The target is a bacterial DUF302 domain-containing protein.

Target sequence: MTSYAIKAEVKTSFVQAVAATKAALATEGFGILTEIDVQATMKAKLGKDMLPYVILGACNPPHAFNVISAEPDIGLMLPCNVIVYERPDAAVVVAAINPEVAMQPAGNDELRPAAAIVRQRLERVVRAVEGTGVRKGQNG

Starting minibinder sequence: NEERFSKEELEIIVRVIFAAVEERAEEEGEDDEDFSEIAIEAVRNVFEQFDFDEENADEFMELFYEVLEERRRQ

This is the structural model for those sequences.
């Protein structure tokens, strides 16, 4: 257990990456429950400029139902956040929370199988978005 | 209905759908008939997620079927 983030750089624009991420999440059964435009929020609340940054609250309802049933407090770690942002070097990043890391503080072994499944789904999401602008890899 | 997708964005959405479905179908050992069913289901999920206007929906479906048909010939 090393990183809380499943992430990739993508070759598309920020707007294209957001659209691709939402579509990839939909293919894996995630709906978007919340969308936080951090750039707009910081401009509105603080008058500060920043590069594009969005937080997407993605929910897979069967997964959420199962983990909340097993551990009601796990809602503190939900929904699964996926972010898209632009770096100063113009690279665009897509990153999803690793649910195996996010749910570890609960110390509840009942959550491990569900977290592993969702991690695999989110891994596929990030890989699919990464692939939209890059050549197919020879090695995984 | 604030979001409007350019043709380039729709092409990316379609490509990412097929990339994600291909990965899932390969993992599960699905054949071409099963692939088409999975892809169509994914499109339904995408339509539930996005609030496409009529023009975007038409463009999306045209692109989706072009890619689907091209894949079925391979």
């Amino acid at each position: 257990m090393t990183s809380y983030a499943i992430k990739a750089e993508v070759k598309t624009s920020f707007v294209q990456a957001v659209a691709a991420t939402k579509a990839a999440l939909a293919t894996e059964g995630f709906g978007i429950l919340t969308e936080i435009d951090v750039q707009a929020t910081m401009k509105a609340k603080l008058g500060k400029d920043m590069l594009p940054y969005v937080i997407l609250g993605a929910c897979n309802p069967p997964h959420a139902f199962n983990v909340i049933s097993a551990e009601p407090d796990i809602g503190l770690m939900l929904p699964c956040n996926v972010i898209v942002y632009e770096r100063p070097d113009a690279a665009v990043v897509v990153a999803a929370i690793n649910p195996e890391v996010a749910m570890q503080p609960a110390g509840n072994d009942e959550l491990r199988p569900a977290a592993a499944i969702v991690r695999q789904r989110l891994e596929r999401v990030v890989r699919a978005v990464e692939g939209t602008g890059v050549r197919k890899g020879q090695n995984g | 209905n604030e979001e409007r997708f350019s043709k380039e964005e729709l092409e990316i959405i379609v490509r990412v759908i097929f990339a994600a479905v291909e990965e899932r179908a390969e993992e599960e050992g699905e054949d071409d008939e099963d692939f088409s069913e999975i892809a169509i289901e994914a499109v339904r999920n995408v339509f539930e997620q996005f609030d496409f206007d009529e023009e975007n929906a038409d463009e999306f479906m045209e692109l989706f079927y072009e890619v689907l048909e091209e894949r079925r010939r391979q």

All structures and binding effects here are computed estimates that only experiments could confirm.

What happens if the binder takes two substitutions, glutamate 3 to valine and glutamate 27 to arginine? Glu3, in a loop, forms a salt bridge with the target's Lys22, and Glu27, in helix 1, forms one with the target's Arg124.

Result: Predicted affinity is far lower, and the variant has no reliable bound position. Valine cannot pair with a charge and arginine would repel Arg124, though either substitution could be responsible. The starting design remains the template on which the next step builds.

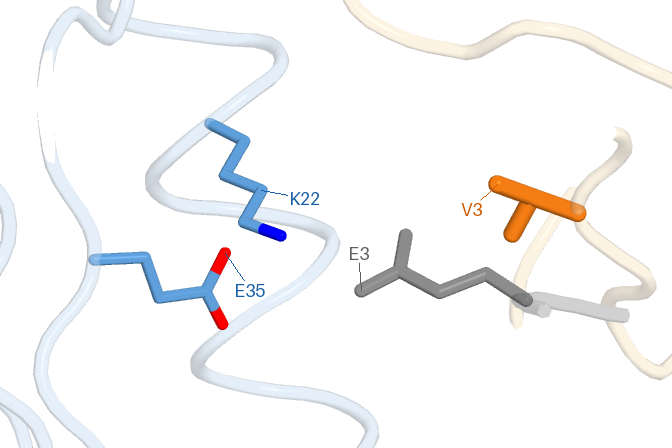
Glutamate 3 to valine, overlaid on the template's pose near the target's Lys22 and Glu35, with the old side chain gray, the new one orange and target residues blue. Here and below, any dashes link polar atoms that lie close in one sampled model; the text counts only contacts that most of the models share.

Can helix 1 accept isoleucine 17 to arginine? The binder's Ile17 rests against the target's Thr27.

Result: The substitution is predicted to destabilize the complex severely and is dropped. No convincing pose emerges, perhaps because a long, charged side chain is hard to fit against this small, uncharged neighbor.

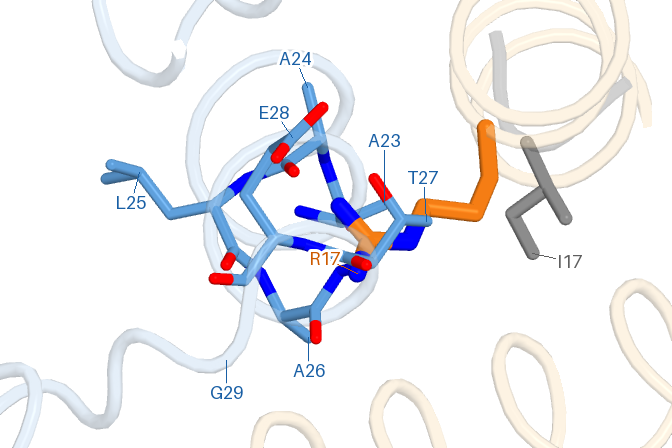
Isoleucine 17 to arginine, overlaid on the template's pose beside target residues Ala23 to Gly29.

What about asparagine 45 to isoleucine with glutamine 49 to phenylalanine, in helix 2? Both original residues touch the target's Ala26. Asn45 also hydrogen-bonds to its backbone, and Gln49 to the backbone of the target's Lys22.

Result: The pair is expected to reduce affinity sharply, so the template stands. The variant cannot be placed with confidence. Neither new side chain can donate a hydrogen bond, which may leave the target's backbone without partners.

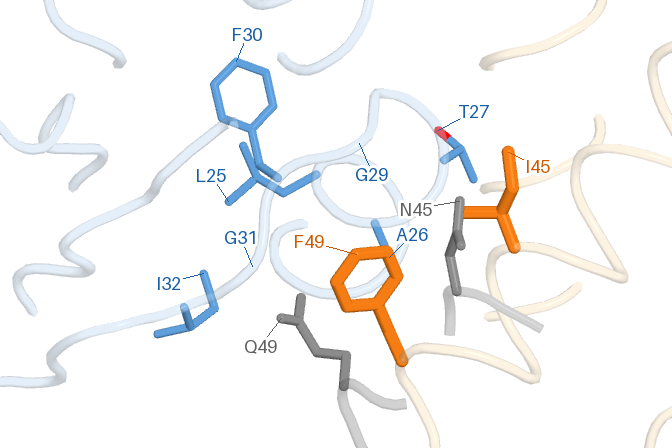
Asparagine 45 to isoleucine and glutamine 49 to phenylalanine, near the target's Ala26, Thr27 and Ile32.

How does helix 1 respond to alanine 19 to asparagine and glutamate 23 to aspartate? Ala19 sits against the target's Ala128, and Glu23 lies along the target's Arg124.

Result: This step is expected to enhance affinity and becomes the template. Asn19 keeps the Ala128 contact and adds a hydrogen bond to its backbone. Asp23 stays against Arg124 and forms a salt bridge with the target's Arg127, as does the binder's Glu27, while the binder's Arg24 settles against Arg124. The added polar pairings probably help, but the credit cannot be divided.

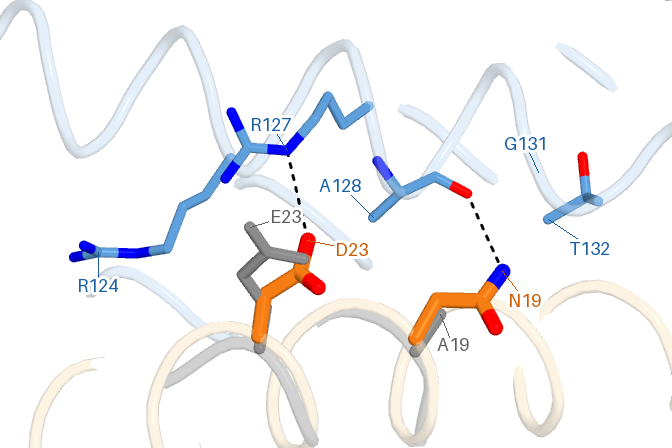
Alanine 19 to asparagine and glutamate 23 to aspartate, facing the target's Arg124, Arg127 and Ala128.

Suppose helix 1 becomes more polar, through isoleucine 12 to glutamine and isoleucine 17 to threonine? Ile12 touches the target's Gln16, Ala20 and Thr132, and Ile17 lies by its Thr27.

Result: Predicted affinity is lower, and neither substitution is kept. Gln12 hydrogen-bonds to the backbone of Gln16 but leaves Ala20 and Thr132, while Thr17 only grazes the target's Ala23 and Thr27. The binder's Ile13 and Val16 also come away from Ala23. The lost nonpolar contact plausibly outweighs the new bond.

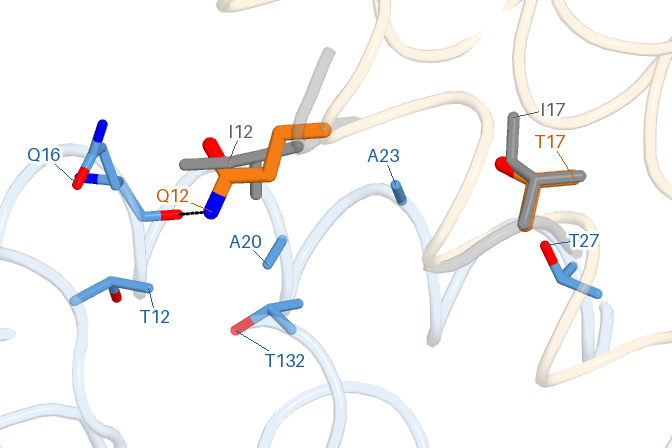
Isoleucine 12 to glutamine and isoleucine 17 to threonine, with the target's Gln16, Ala20, Ala23, Thr27 and Thr132.

What follows from arginine 24 to phenylalanine in helix 1 and glutamine 49 to leucine in helix 2? Arg24 leans on the target's Arg124. Gln49 now hydrogen-bonds to the backbone at the target's Lys22 and Ile32, and touches its Ala26 and Ile32.

Result: The combination is expected to hurt binding and is set aside. There is no dependable pose to inspect. Leucine cannot make the glutamine's hydrogen bonds, but the phenylalanine may also contribute.

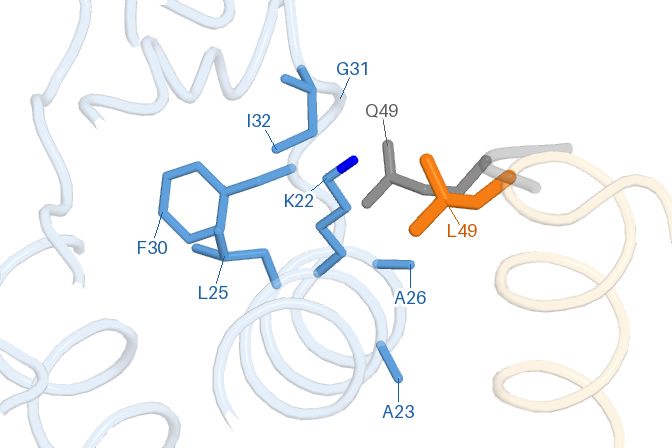
Glutamine 49 to leucine, beside the target's Lys22, Ala26 and Ile32.

And arginine 24 to tyrosine, made alone? This again replaces the binder side chain lying against the target's Arg124.

Result: Predicted affinity is essentially unchanged, and the template keeps its arginine. Tyr24 makes the same contact, though the binder's Asn45 no longer rests on the target's Ala26. An aromatic ring seems acceptable here, which hints that the previous loss came from position 49.

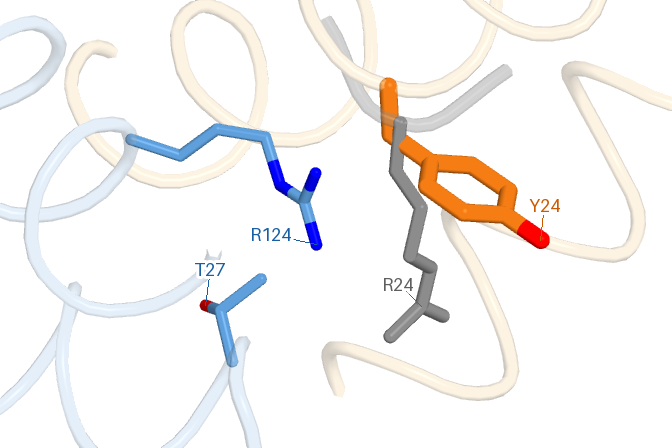
Arginine 24 to tyrosine, near the target's Thr27 and Arg124.

Does arginine 15 to tyrosine make a difference? In the template, this helix 1 residue only brushes the target's Arg135.

Result: The substitution is expected neither to help nor to hurt, and is not adopted. Tyr15 finds no lasting partner, while the binder's Glu8 gains a hydrogen bond to the target's Gln16. Position 15 probably contributes little.

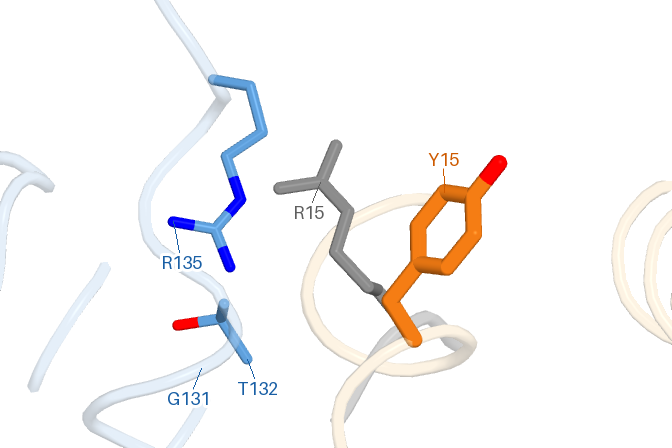
Arginine 15 to tyrosine, with the target's Gly131, Thr132 and Arg135.

What does valine 16 to alanine do? From the middle of helix 1, Val16 reaches the target's Ala20, Ala23, Ala24, Ala128, Val129 and Thr132, where two helices run side by side.

Result: Alanine is predicted to stabilize the complex, and this variant becomes the template. Ala16 touches only Ala20, so the contacts do not explain the gain. A smaller side chain may sit more comfortably on this shallow surface, and alanine also favors a helix more than valine does.

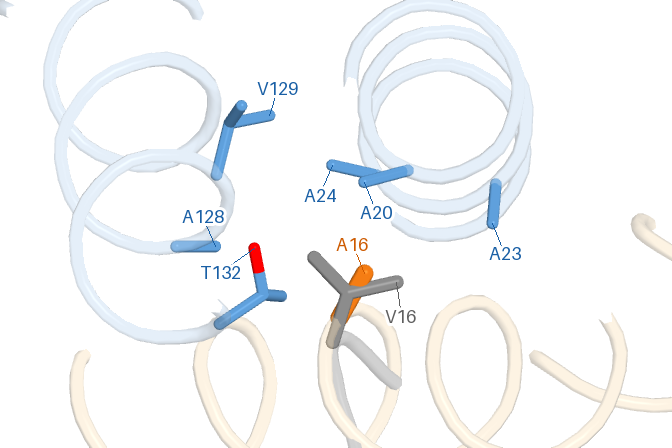
Valine 16 to alanine, among the target's Ala20, Ala23, Ala24, Ala128, Val129 and Thr132.

How do isoleucine 12 to alanine and aspartate 23 to leucine fare together in helix 1? Ile12 contacts the target's Gln16, Ala20 and Thr132. Asp23 lies against the target's Arg124 and forms a salt bridge with its Arg127.

Result: Predicted affinity is higher, and both are carried forward. Ala12 touches just Gln16, and Leu23 lies along both arginines, whose long stems offer nonpolar surface. The binder's Glu8 now meets Gln16, adding a backbone hydrogen bond, and Glu9 reaches the target's Val15, although Gln49 loses its bond to the target's Lys22. Closer seating of the helix or the leucine's packing could account for the gain.

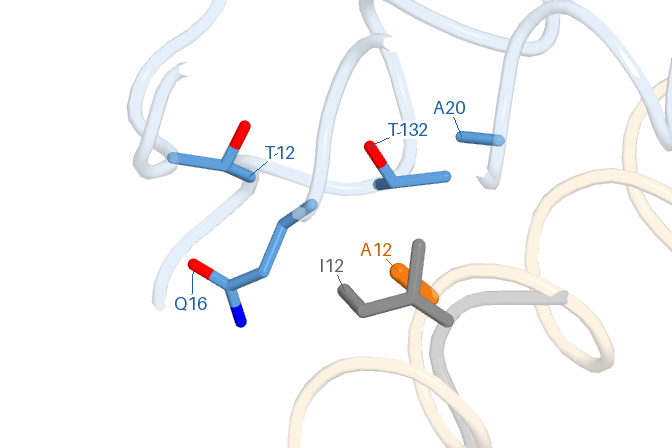
Isoleucine 12 to alanine, near the target's Gln16, Ala20 and Thr132.

What if the side chain near the start of helix 1 is shortened, by glutamate 8 to aspartate? Glu8 touches the target's Gln16 and shares a backbone hydrogen bond with it.

Result: Little change in affinity is predicted, so Glu8 stays. Asp8 keeps the contact without the bond, and the binder's Val46 leaves the target's Ala23. Neither loss appears to matter much.

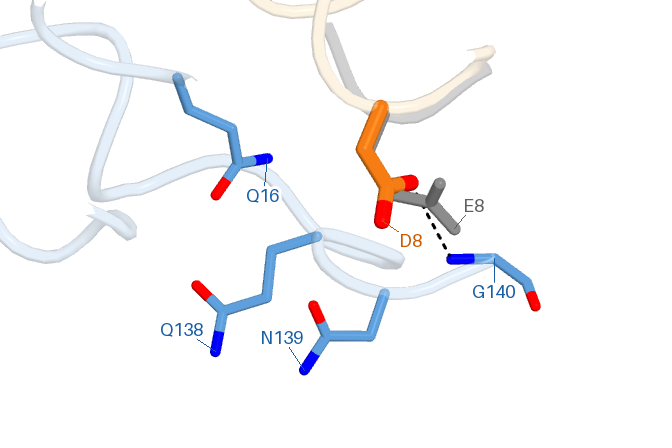
Glutamate 8 to aspartate, with the target's Gln16 and Gln138 to Gly140.

What comes of alanine 16 to tryptophan? The binder's Ala16 currently touches only the target's Ala20.

Result: Tryptophan is expected to reduce affinity drastically and is rejected. No trustworthy pose is found. With alanine ahead of valine and tryptophan far behind, the likely explanation is that there is very little room here.

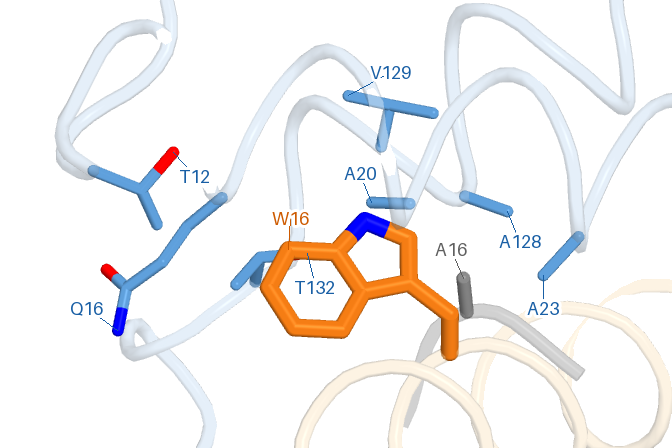
Alanine 16 to tryptophan, amid the target's Ala20, Ala23, Ala128, Val129 and Thr132.

How does the complex take glutamate 9 to leucine with asparagine 19 to histidine, both in helix 1? Glu9 lies against the target's Val15 and Gln16. Asn19 touches the target's Ala128 and hydrogen-bonds to its backbone.

Result: These substitutions are predicted to destabilize the complex, and the template is retained. Leu9 extends to the target's Ala19. His19 spreads onto the target's Gly131 and Thr132, bonding to the backbone of Gly131 instead of Ala128, while the binder's Glu8 loses hold of Gln16. The displaced hydrogen bond may be the cost, though the leucine cannot be ruled out.

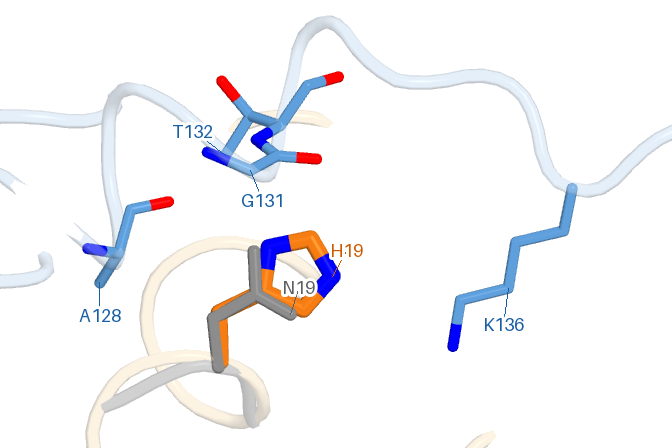
Asparagine 19 to histidine, beside the target's Ala128, Gly131 and Thr132.

What is the effect of serine 36 to glutamate? This helix 2 residue has no persistent contact with the target.

Result: The substitution is expected to help binding and joins the template. Glu36 makes no lasting contact either, and the binder's Glu8 loses its backbone hydrogen bond to the target's Gln16, so the interface offers no explanation. Glutamate might steady helix 2, but that is conjecture.

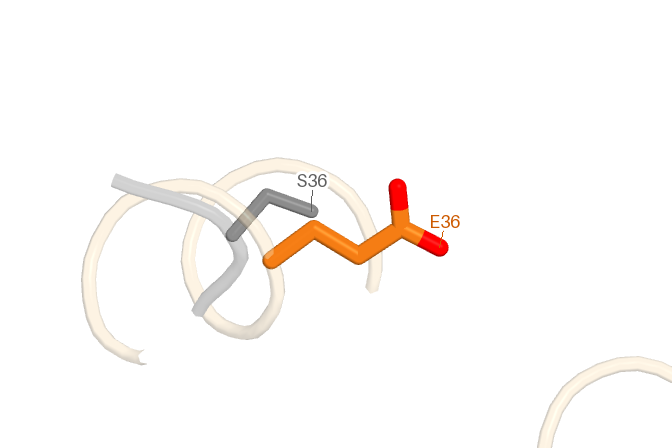
Serine 36 to glutamate, with no target residue near enough to be shown.

How does glutamate 8 to aspartate behave in this template? The binder's Glu8 now simply rests on the target's Gln16.

Result: Predicted affinity again holds about level, and glutamate is retained. Asp8 makes the same contact, suggesting that either length serves at this edge of the interface.

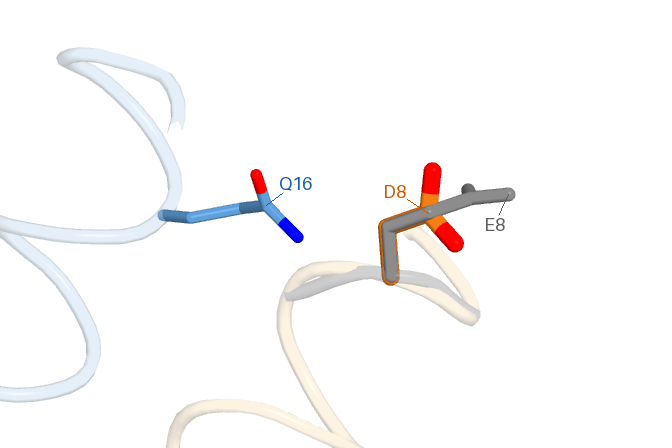
Glutamate 8 to aspartate, next to the target's Gln16.

What does an added hydroxyl do, in phenylalanine 50 to tyrosine? Phe50, in the loop after helix 2, covers the target's Lys22 and Ala23.

Result: Tyrosine is expected to reduce affinity, so Phe50 remains. Tyr50 hydrogen-bonds to the backbone of the target's Ala19 and still touches Lys22, but loses Ala23. Accommodating the hydroxyl may pull the ring off a nonpolar contact worth more than the bond.

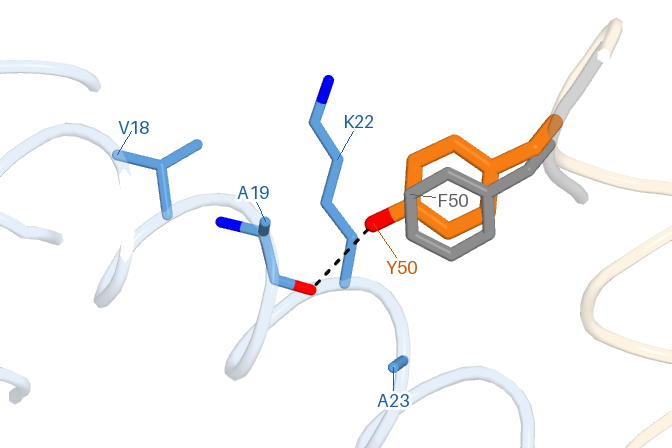
Phenylalanine 50 to tyrosine, with the target's Val18, Ala19, Lys22 and Ala23.

What about arginine 4 to serine together with isoleucine 17 to threonine? Arg4, in the opening loop, has no stable target partner, and Ile17 by now only skims the target's Ala23 and Thr27.

Result: No real shift in affinity is predicted, and neither is taken up. Ser4 stays unengaged, and Thr17 is as marginal as isoleucine. The binder's Glu28 gains a salt bridge with the target's Arg124, possibly offset by the binder's Arg24 approaching that same positive charge. Threonine's acceptability here points toward Gln12 as the problem in the earlier pairing, although the template has since changed.

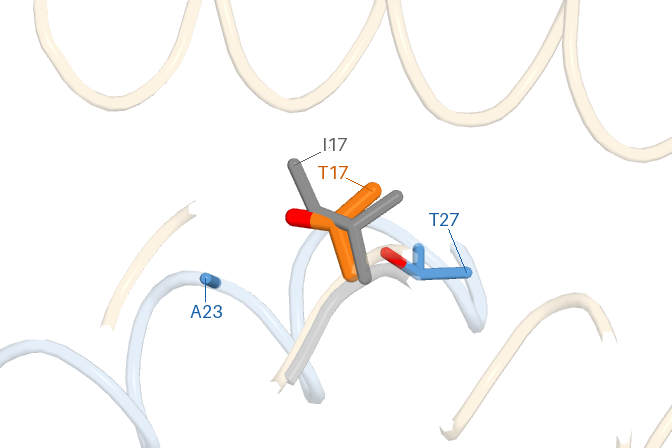
Isoleucine 17 to threonine, near the target's Ala23 and Thr27.

Where do alanine 12 to serine and isoleucine 13 to arginine lead? In helix 1, Ala12 touches the target's Gln16, and Ile13 sits on the target's Ala19 and Ala23.

Result: Predicted affinity is much lower, and the pair is discarded. Both new residues keep the same neighbors, while the binder's Phe50 leaves Ala23 for the target's Ile32 and Glu9 reaches Ala19. Placing a charge against alanines, which cannot compensate for it, is a plausible cause, but the serine's share is unknown.

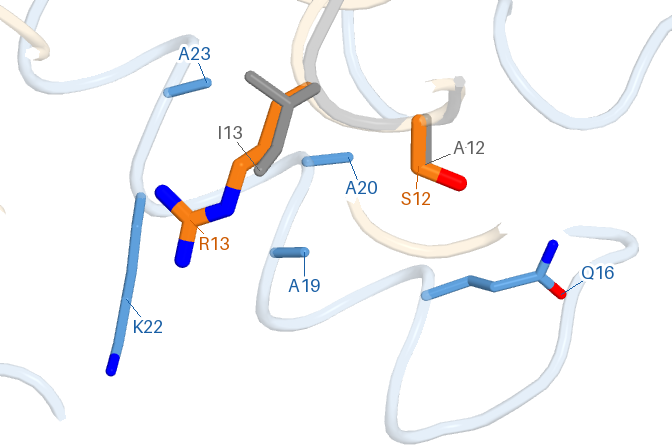
Alanine 12 to serine and isoleucine 13 to arginine, facing the target's Gln16, Ala19 and Ala23.

What happens with asparagine 19 to phenylalanine alone? The binder's Asn19 still rests on the target's Ala128 and hydrogen-bonds to its backbone.

Result: The substitution is expected to hurt binding, and Asn19 is kept. Phe19 covers the target's Ala128, Gly131 and Thr132 but cannot make the hydrogen bond, and the binder's Glu9 gains contact with the target's Ala19. As with histidine, broader coverage apparently does not replace a compact side chain bonded to Ala128.

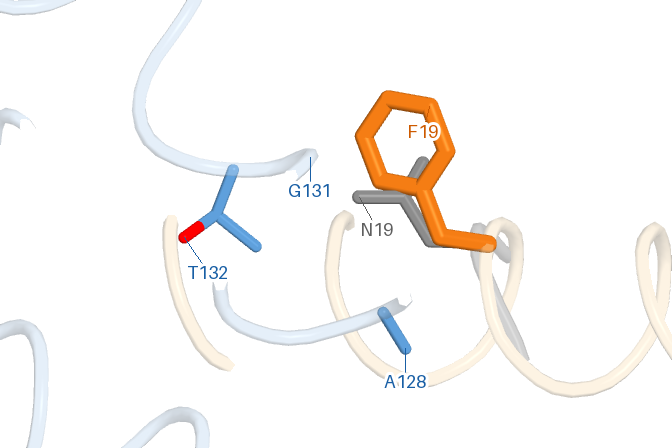
Asparagine 19 to phenylalanine, against the target's Ala128, Gly131 and Thr132.

The best design overall is the template that emerged from serine 36 to glutamate. It carries Ala12, Ala16, Asn19, Leu23 and Glu36, has a confidently modelled interface, and is predicted to bind far better than the start.

Final sequence: NEERFSKEELEAIVRAIFNAVELRAEEEGEDDEDFEEIAIEAVRNVFEQFDFDEENADEFMELFYEVLEERRRQ

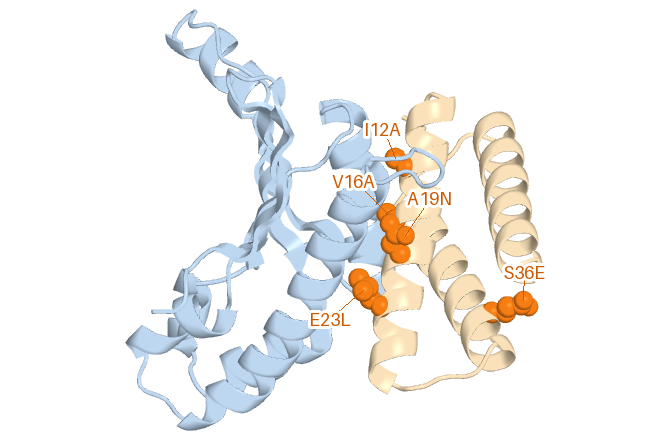
The whole final complex, with the target pale blue, the binder pale orange and side chains that differ from the start as orange spheres.

For this target, the predictions favor a binder helix lying close against the alanine-rich surface around the target's Ala19, Ala20, Ala23 and Ala128. Binder position 16 does best with alanine. Alanine also suits position 12, and isoleucine suits 13, though substitutions at these positions were only tried in pairs. Position 19 favors asparagine, bonded to the backbone of the target's Ala128. At the target's Arg124 and Arg127, the favored arrangement is leucine at binder position 23 along the stems, with Glu27 supplying an opposite charge.

On helix 2, the predictions favor keeping polar Asn45 and Gln49 by the target's Ala26, followed by Phe50 over its Lys22 and Ala23. Glutamate at binder position 36 is favored for unclear reasons, while positions 8, 15 and 24 tolerate the isolated substitutions tried.

The clearest things to avoid in the binder are bulk at 16, arginine at 17, a ring at 19 and a hydroxyl on the ring at 50. Paired substitutions also caution against arginine at 13 or 27, glutamine at 12, and hydrophobic replacements at 45 and 49. Throughout, a comfortable fit is predicted to matter more than touching additional target residues.